Interviewer: The target is a cupin domain-containing protein from Gimesia, with the sequence: MDHITRPQEQDEYYFEEGCYILEMSSPDVDPEVSLARARVEPGKRTRFHRLKGTFERYIMLSGTGLVEVGDYEPTEVYPGDVVRIPPDTDQRITNIGEDDLVFLVVCNPHFLRSCYTDSEDLRTSGS

The starting minibinder is: MSELEKMIERIAEKHKKMTLEQLEEVGKNLAEVVEDYEKAGNPSETAFQIWKKIEEEIERKKAQQ

The two are predicted to dock like this:
């Protein structure tokens, strides 16, 4: 069905930034917006990264996170919260609760791996 | 109460429900976050206070054993 995507749990994969990803869109079908589910295990955190030219939102679904966006102070997030991350802005999130931290990741335009930069080691030199 | 103090209290209440093992893992990862800000020359009071409260809860739970 062209208008329905049915993500399958067995397609979830571990992404090197430190979370599990379930893709819910593709750039061929959805070039203007991407959607994925991210899952961070208890006590774990992602690596700092940024997306060239890509606006990103986290829509928190469950668990308790501590999110870092650019130069803002770290802030806790709960289910229902929305994190807005401007293009080219370093971002990282830590699961500070006892359950999986689960959130939707919405990017505009569609996420492309060519726009992704792992910035963990570079953070000290120029975020 | 400041916004930071309100945040610390909300987080602390959630951590009281966690096991020692869960707290120790969160504490280890938060310590790394605190260190990252210090190494960047831009220490985070927020990260430090969250981490400090986690360490206090860890000590409290160890004392209960």

All structures and binding outcomes discussed here are computed predictions, not laboratory measurements.

The first round tries M7L in the binder's first helix. How does it do?

Designer: It is a poorer predicted binder than the start. M7 rests against the target's T75 and E76, but the leucine variant cannot be placed on the target reliably. Methionine's longer, flexible side chain may fit that surface better, though the uncertain structure cannot confirm it. M7 stays.

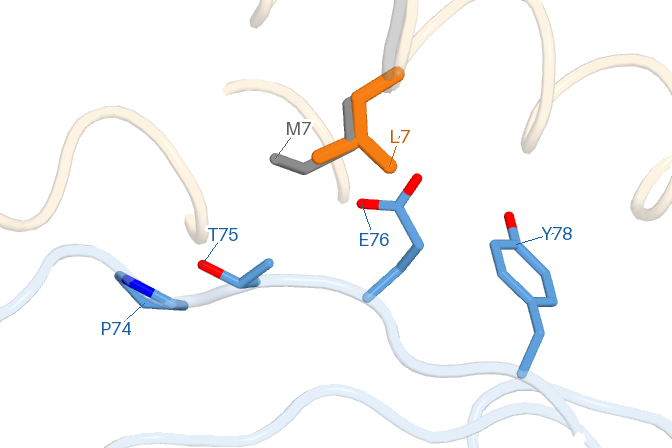
M7L, with the variant overlaid on the earlier design's pose, showing the old side chain in gray, the new in orange, and target P74, T75, E76 and Y78 in blue. Here and below, any dashes link polar atoms that lie close in one sampled model; a bond that most other predictions lack is treated as absent in the text.

Interviewer: What about L4F, in the same helix?

Designer: That is a large predicted gain, and it is carried forward. Neither side chain touches the target consistently, so direct contacts don't explain it. Elsewhere, binder K14 picks up the target's G97 and E98 while leaving Y78, and binder K17 also reaches E98. Binder R10 loses its salt bridge to target E76, and binder E25 leaves target G43. The larger ring may alter how the helix sits.

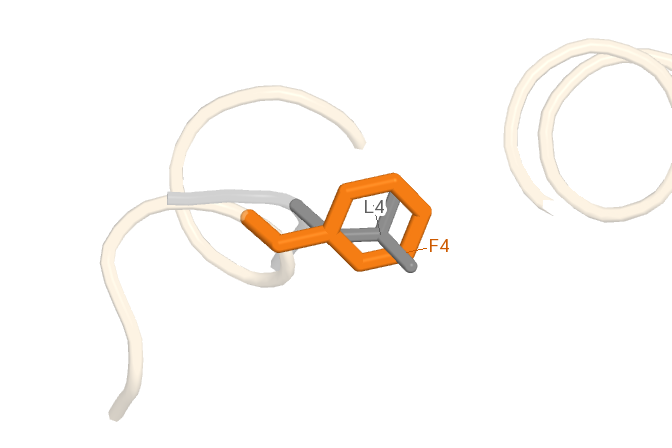
L4F, with the old binder overlaid on the new pose and no target residue near enough to draw.

Interviewer: How does N29Q fare in the second helix?

Designer: It scores below the best design so far. N29 hydrogen-bonds to the backbone of target G43 and lies against target R45, which also bonds to N29's own backbone. Glutamine keeps the R45 contacts and adds a hydrogen bond there, but loses the bond to G43. Its extra methylene probably carries the amide out of position.

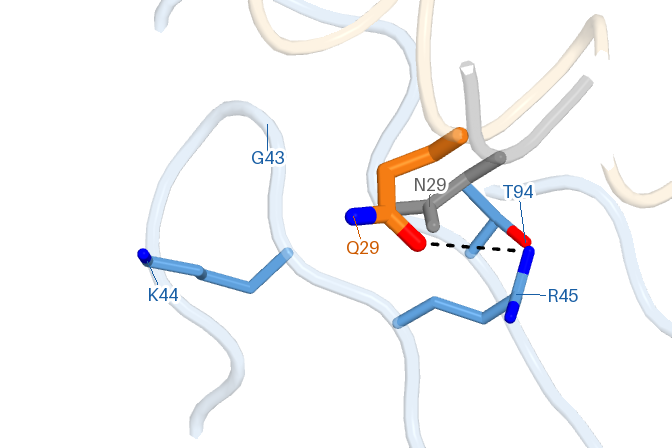
N29Q beside target G43, K44, R45 and T94.

Interviewer: And E25N, a turn earlier?

Designer: The predicted loss is large. E25 lies along target K44 and forms a salt bridge with it. The shorter, neutral asparagine touches target G43 instead, which suggests that this position needs the charge or reach to pair with the lysine.

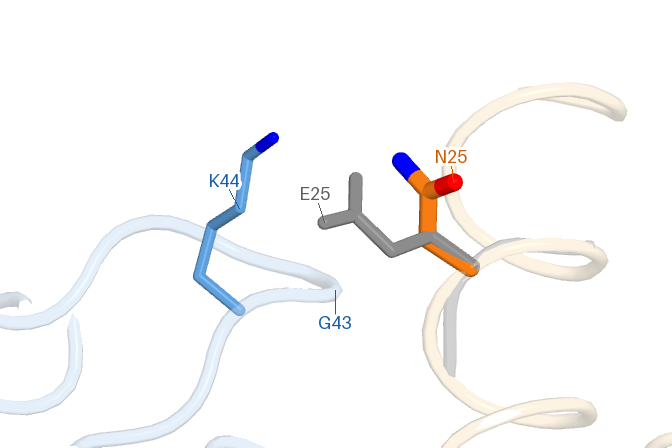
E25N with target G43 and K44.

Interviewer: What does L30M do in that helix?

Designer: It makes a poorer predicted binder. L30 touches target T94, and methionine keeps that contact while extending to target L66. Other contacts rearrange, with binder V33 leaving target P74 and binder Y37 switching its hydrogen bond from the target's Y72 backbone to E68. The longer side chain may disturb the neighbouring fit more than it adds.

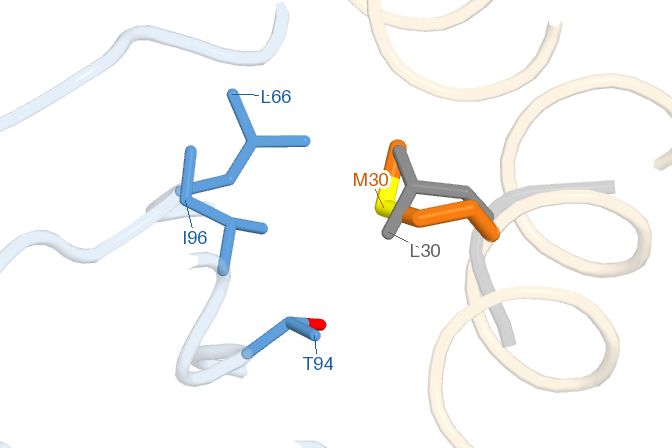
L30M near target L66, T94 and I96.

Interviewer: Back at position 25, what happens with E25K?

Designer: It scores far below the best design so far. Its bound arrangement is too uncertain to read contacts from. The substitution replaces the acidic partner of target K44 with another positive charge, so a lost salt bridge and repulsion are plausible causes. Together with E25N, it argues for keeping glutamate.

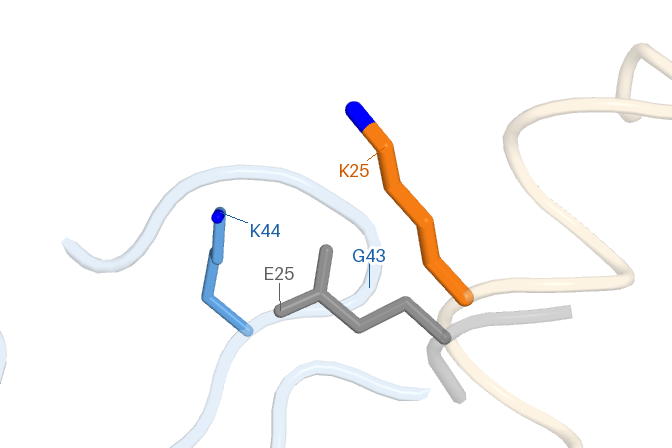
E25K alongside target G43 and K44.

Interviewer: Further along the second helix comes D36N. What is the result?

Designer: This is a better predicted binder, so D36N joins L4F. D36 forms a salt bridge with target R92, whereas asparagine only grazes the target's R92, T124 and S127. However, binder E32 now pairs with R92. Removing one of two neighbouring acids may leave the arginine to a better-placed partner, and may ease repulsion near target E120.

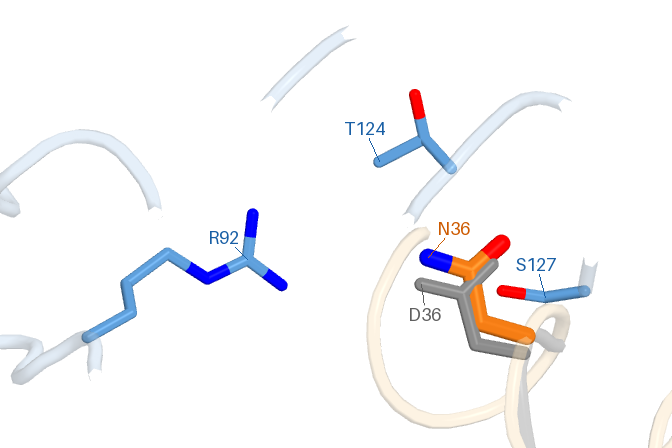
D36N with target R92, T124 and S127.

Interviewer: What about I50K in the third helix?

Designer: It brings a large predicted loss. I50 only brushes the target's L66 and I96, and the lysine variant has no dependable placement. Both target residues are hydrophobic, so a charge may be costly beside them, or it may unsettle the binder's own core. Light contact with the target does not make a position free to change.

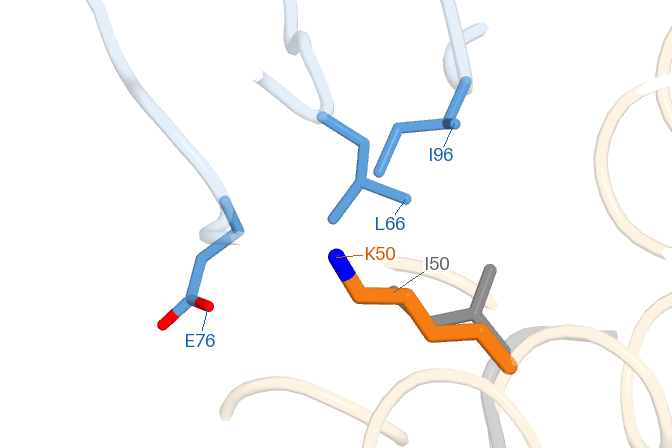
I50K, with the variant overlaid on the earlier design's pose, near target L66, E76 and I96.

Interviewer: How does V26L, in the second helix, compare?

Designer: It scores above the best design so far and is kept with L4F and D36N. Valine and leucine both sit against the target's G43 and I96, so no new partner accounts for the gain. Leucine may fill the space more snugly, and it generally suits a helix better than valine, which branches at its beta carbon, right beside the backbone.

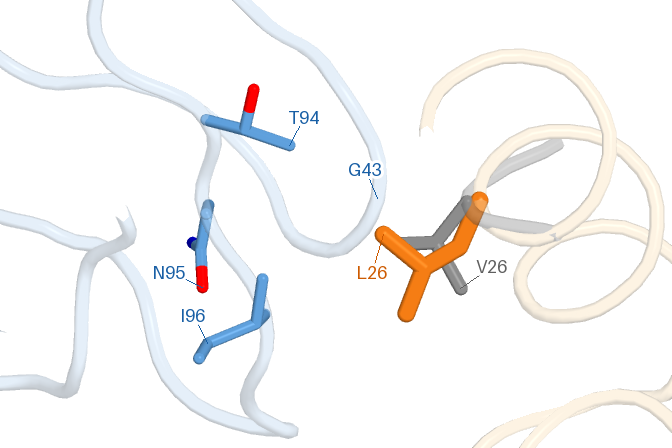
V26L among target G43, T94, N95 and I96.

Interviewer: And S44D, in the loop before the third helix?

Designer: That is a predicted loss. Serine and aspartate both touch target P74, but aspartate also places a negative charge close to target E73. Repulsion between the acids could contribute, as could the larger side chain.

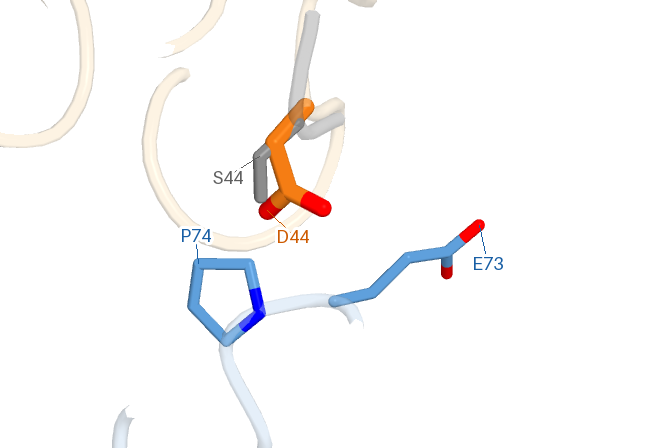
S44D beside target E73 and P74.

Interviewer: What comes of T46L, just into the third helix?

Designer: It scores about level with the best design so far, so T46 stays. Threonine hydrogen-bonds to target E73. Leucine gives that up to lie against the target's L66, T75 and E76, while binder K17 and Y37 gain polar contacts elsewhere. The exchange appears to balance out, despite the broader contact.

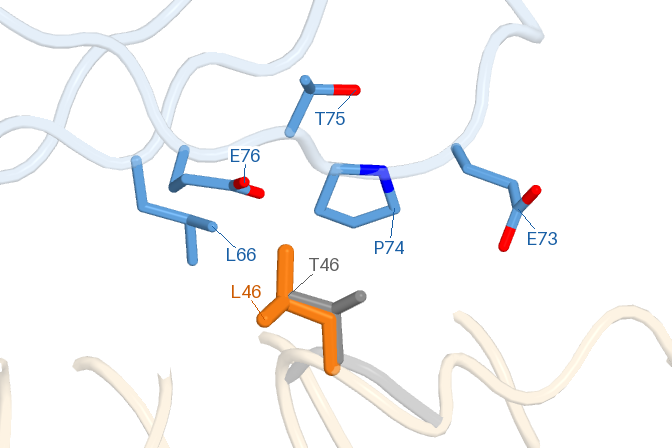
T46L with target L66, E73, P74, T75 and E76.

Interviewer: Returning to the first helix, how does K14S do?

Designer: The variant is a poorer predicted binder. K14 stretches across the target's T64, G97 and E98. Serine makes a hydrogen bond to the E98 backbone but loses that packing. Lysine's length, and perhaps its positive charge near the glutamate, seems worth more than the new bond.

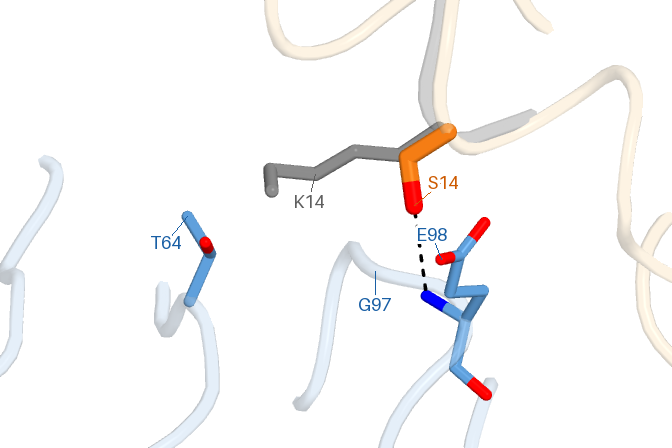
K14S near target T64, G97 and E98.

Interviewer: The next round tries N29T. Where does it land?

Designer: Far below the best design so far. Threonine still touches target R45, but the hydrogen bonds to R45 and the target's G43 backbone disappear, and binder V33 comes away from target P74. A small polar side chain is apparently no substitute for the amide.

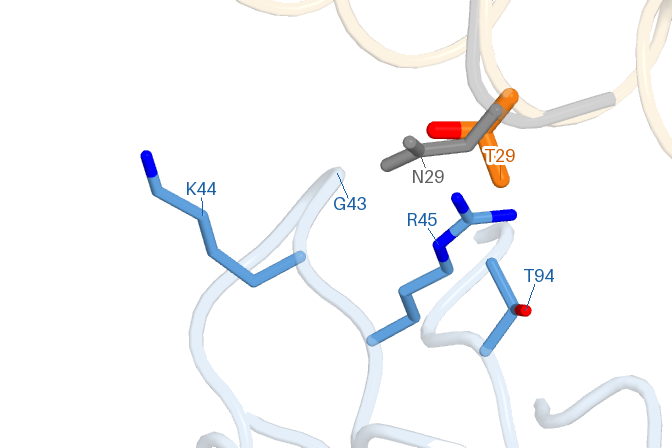
N29T with target G43, K44, R45 and T94.

Interviewer: And N29I at the same position?

Designer: Another large predicted loss. Isoleucine leans on the target's K44 and R45 with none of asparagine's hydrogen bonds, and the binder's M18, E25 and V33 each lose some packing. Isoleucine and threonine are both beta-branched, which may strain the helix or crowd the target loop on top of the missing bonds.

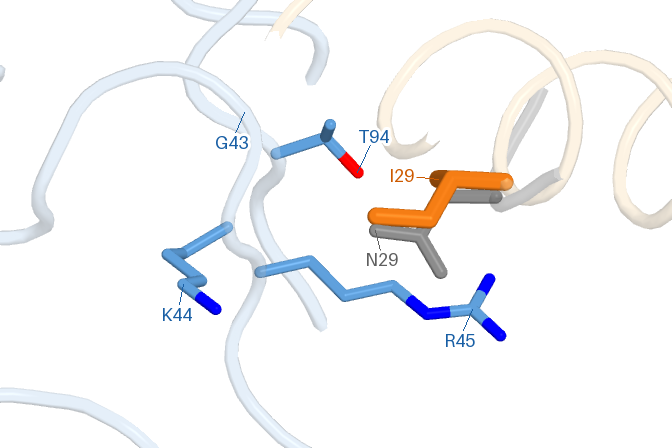
N29I next to target G43, K44, R45 and T94.

Interviewer: What does S44N do in the binder's loop?

Designer: It scores below the best design so far. Asparagine touches target P74 just as serine does, so the contacts offer no explanation. Since a neutral replacement also loses, charge may not be the whole story for S44D. Serine's small size or its effect on the loop's shape could matter in both cases.

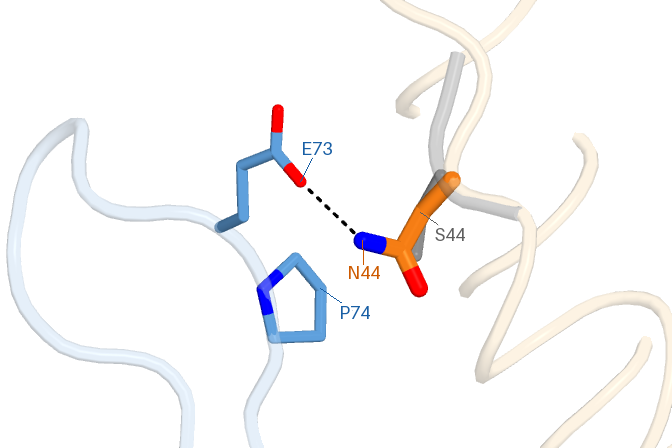
S44N beside target E73 and P74.

Interviewer: How about N29W?

Designer: It is a poorer predicted binder, though the drop is smaller than with threonine or isoleucine. Tryptophan rests on target R45 and loses the hydrogen bonds to it and to target G43. That so large a side chain costs less suggests that branching near the backbone is more harmful here than bulk.

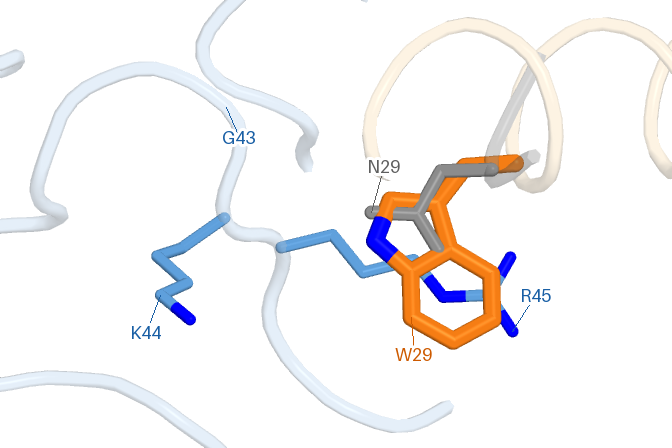
N29W with target G43, K44 and R45.

Interviewer: And what is the outcome of N29E?

Designer: A predicted loss. Glutamate preserves the packing against target R45 and the bond from the binder's backbone to it, but forms no salt bridge there. Like the other replacements for N29, it loses the bond to the target's G43 backbone. A carboxylate cannot donate a hydrogen bond as an amide can, which may be why.

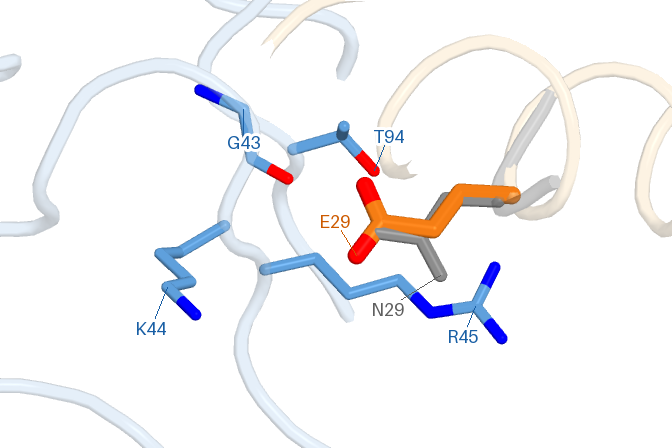
N29E near target G43, K44, R45 and T94.

Interviewer: What happens with L26T?

Designer: It scores below the best design so far, and L26 stays. Leucine sits against the target's G43 and I96, while threonine only skims those residues and N95. Nearby, binder M18 loses its packing against target P42, as does binder E25 against target K44. With valine also behind leucine, this site appears to prefer a larger hydrophobic residue without beta branching.

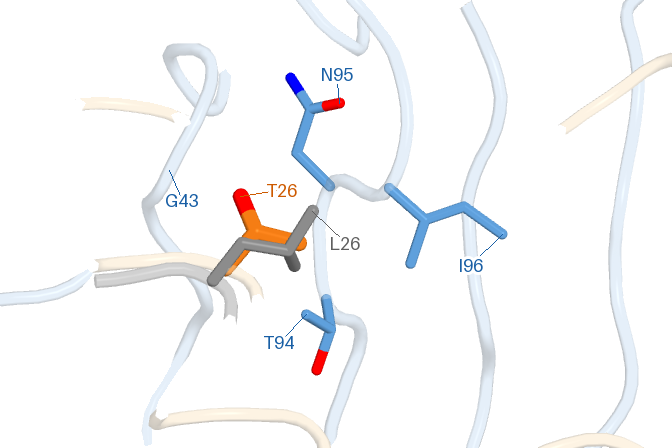
L26T among target G43, T94, N95 and I96.

Interviewer: Which design comes out best overall?

Designer: L4F+D36N+V26L, a far better predicted binder than the start, with a confidently modelled interface. Its sequence is: MSEFEKMIERIAEKHKKMTLEQLEELGKNLAEVVENYEKAGNPSETAFQIWKKIEEEIERKKAQQ

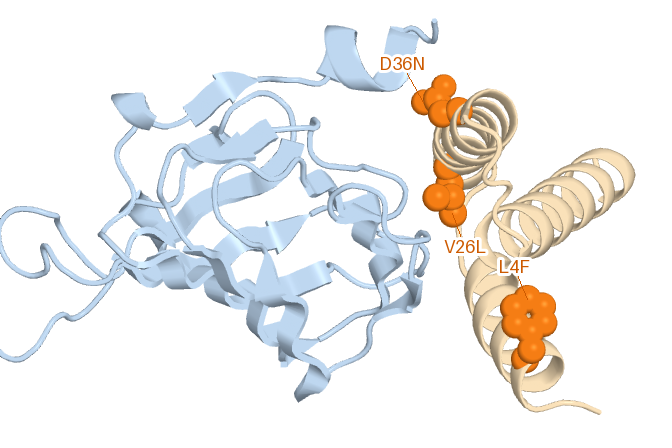
The whole final complex, with the target in pale blue, the binder in pale orange and the side chains of L4F+D36N+V26L as orange spheres.

Interviewer: So what does this target want from a binder?

Designer: The predictions favor a precise polar match to the target's G43, K44 and R45 loop. That means asparagine at binder position 29 to bond to the G43 backbone, and glutamate at 25 to pair with K44. Binder E32 bridges the target's R45 and R92 when position 36 is a neutral asparagine, although E32 itself is never varied.

Around target I96, they favor hydrophobic side chains, with leucine at binder positions 26 and 30 and isoleucine at 50. In the first helix, they favor the long side chains of M7 against target E76 and K14 across target T64, G97 and E98, plus phenylalanine at 4, whose benefit seems indirect. Near target E73 and P74, serine is preferred at binder position 44, while 46 accepts threonine or leucine.

They weigh most heavily against beta-branched residues at binder position 29, removing or reversing the charge at 25, and lysine at 50. Extra contacts alone are a poor guide, since the predictions favor side chains whose length, shape and charge suit the site.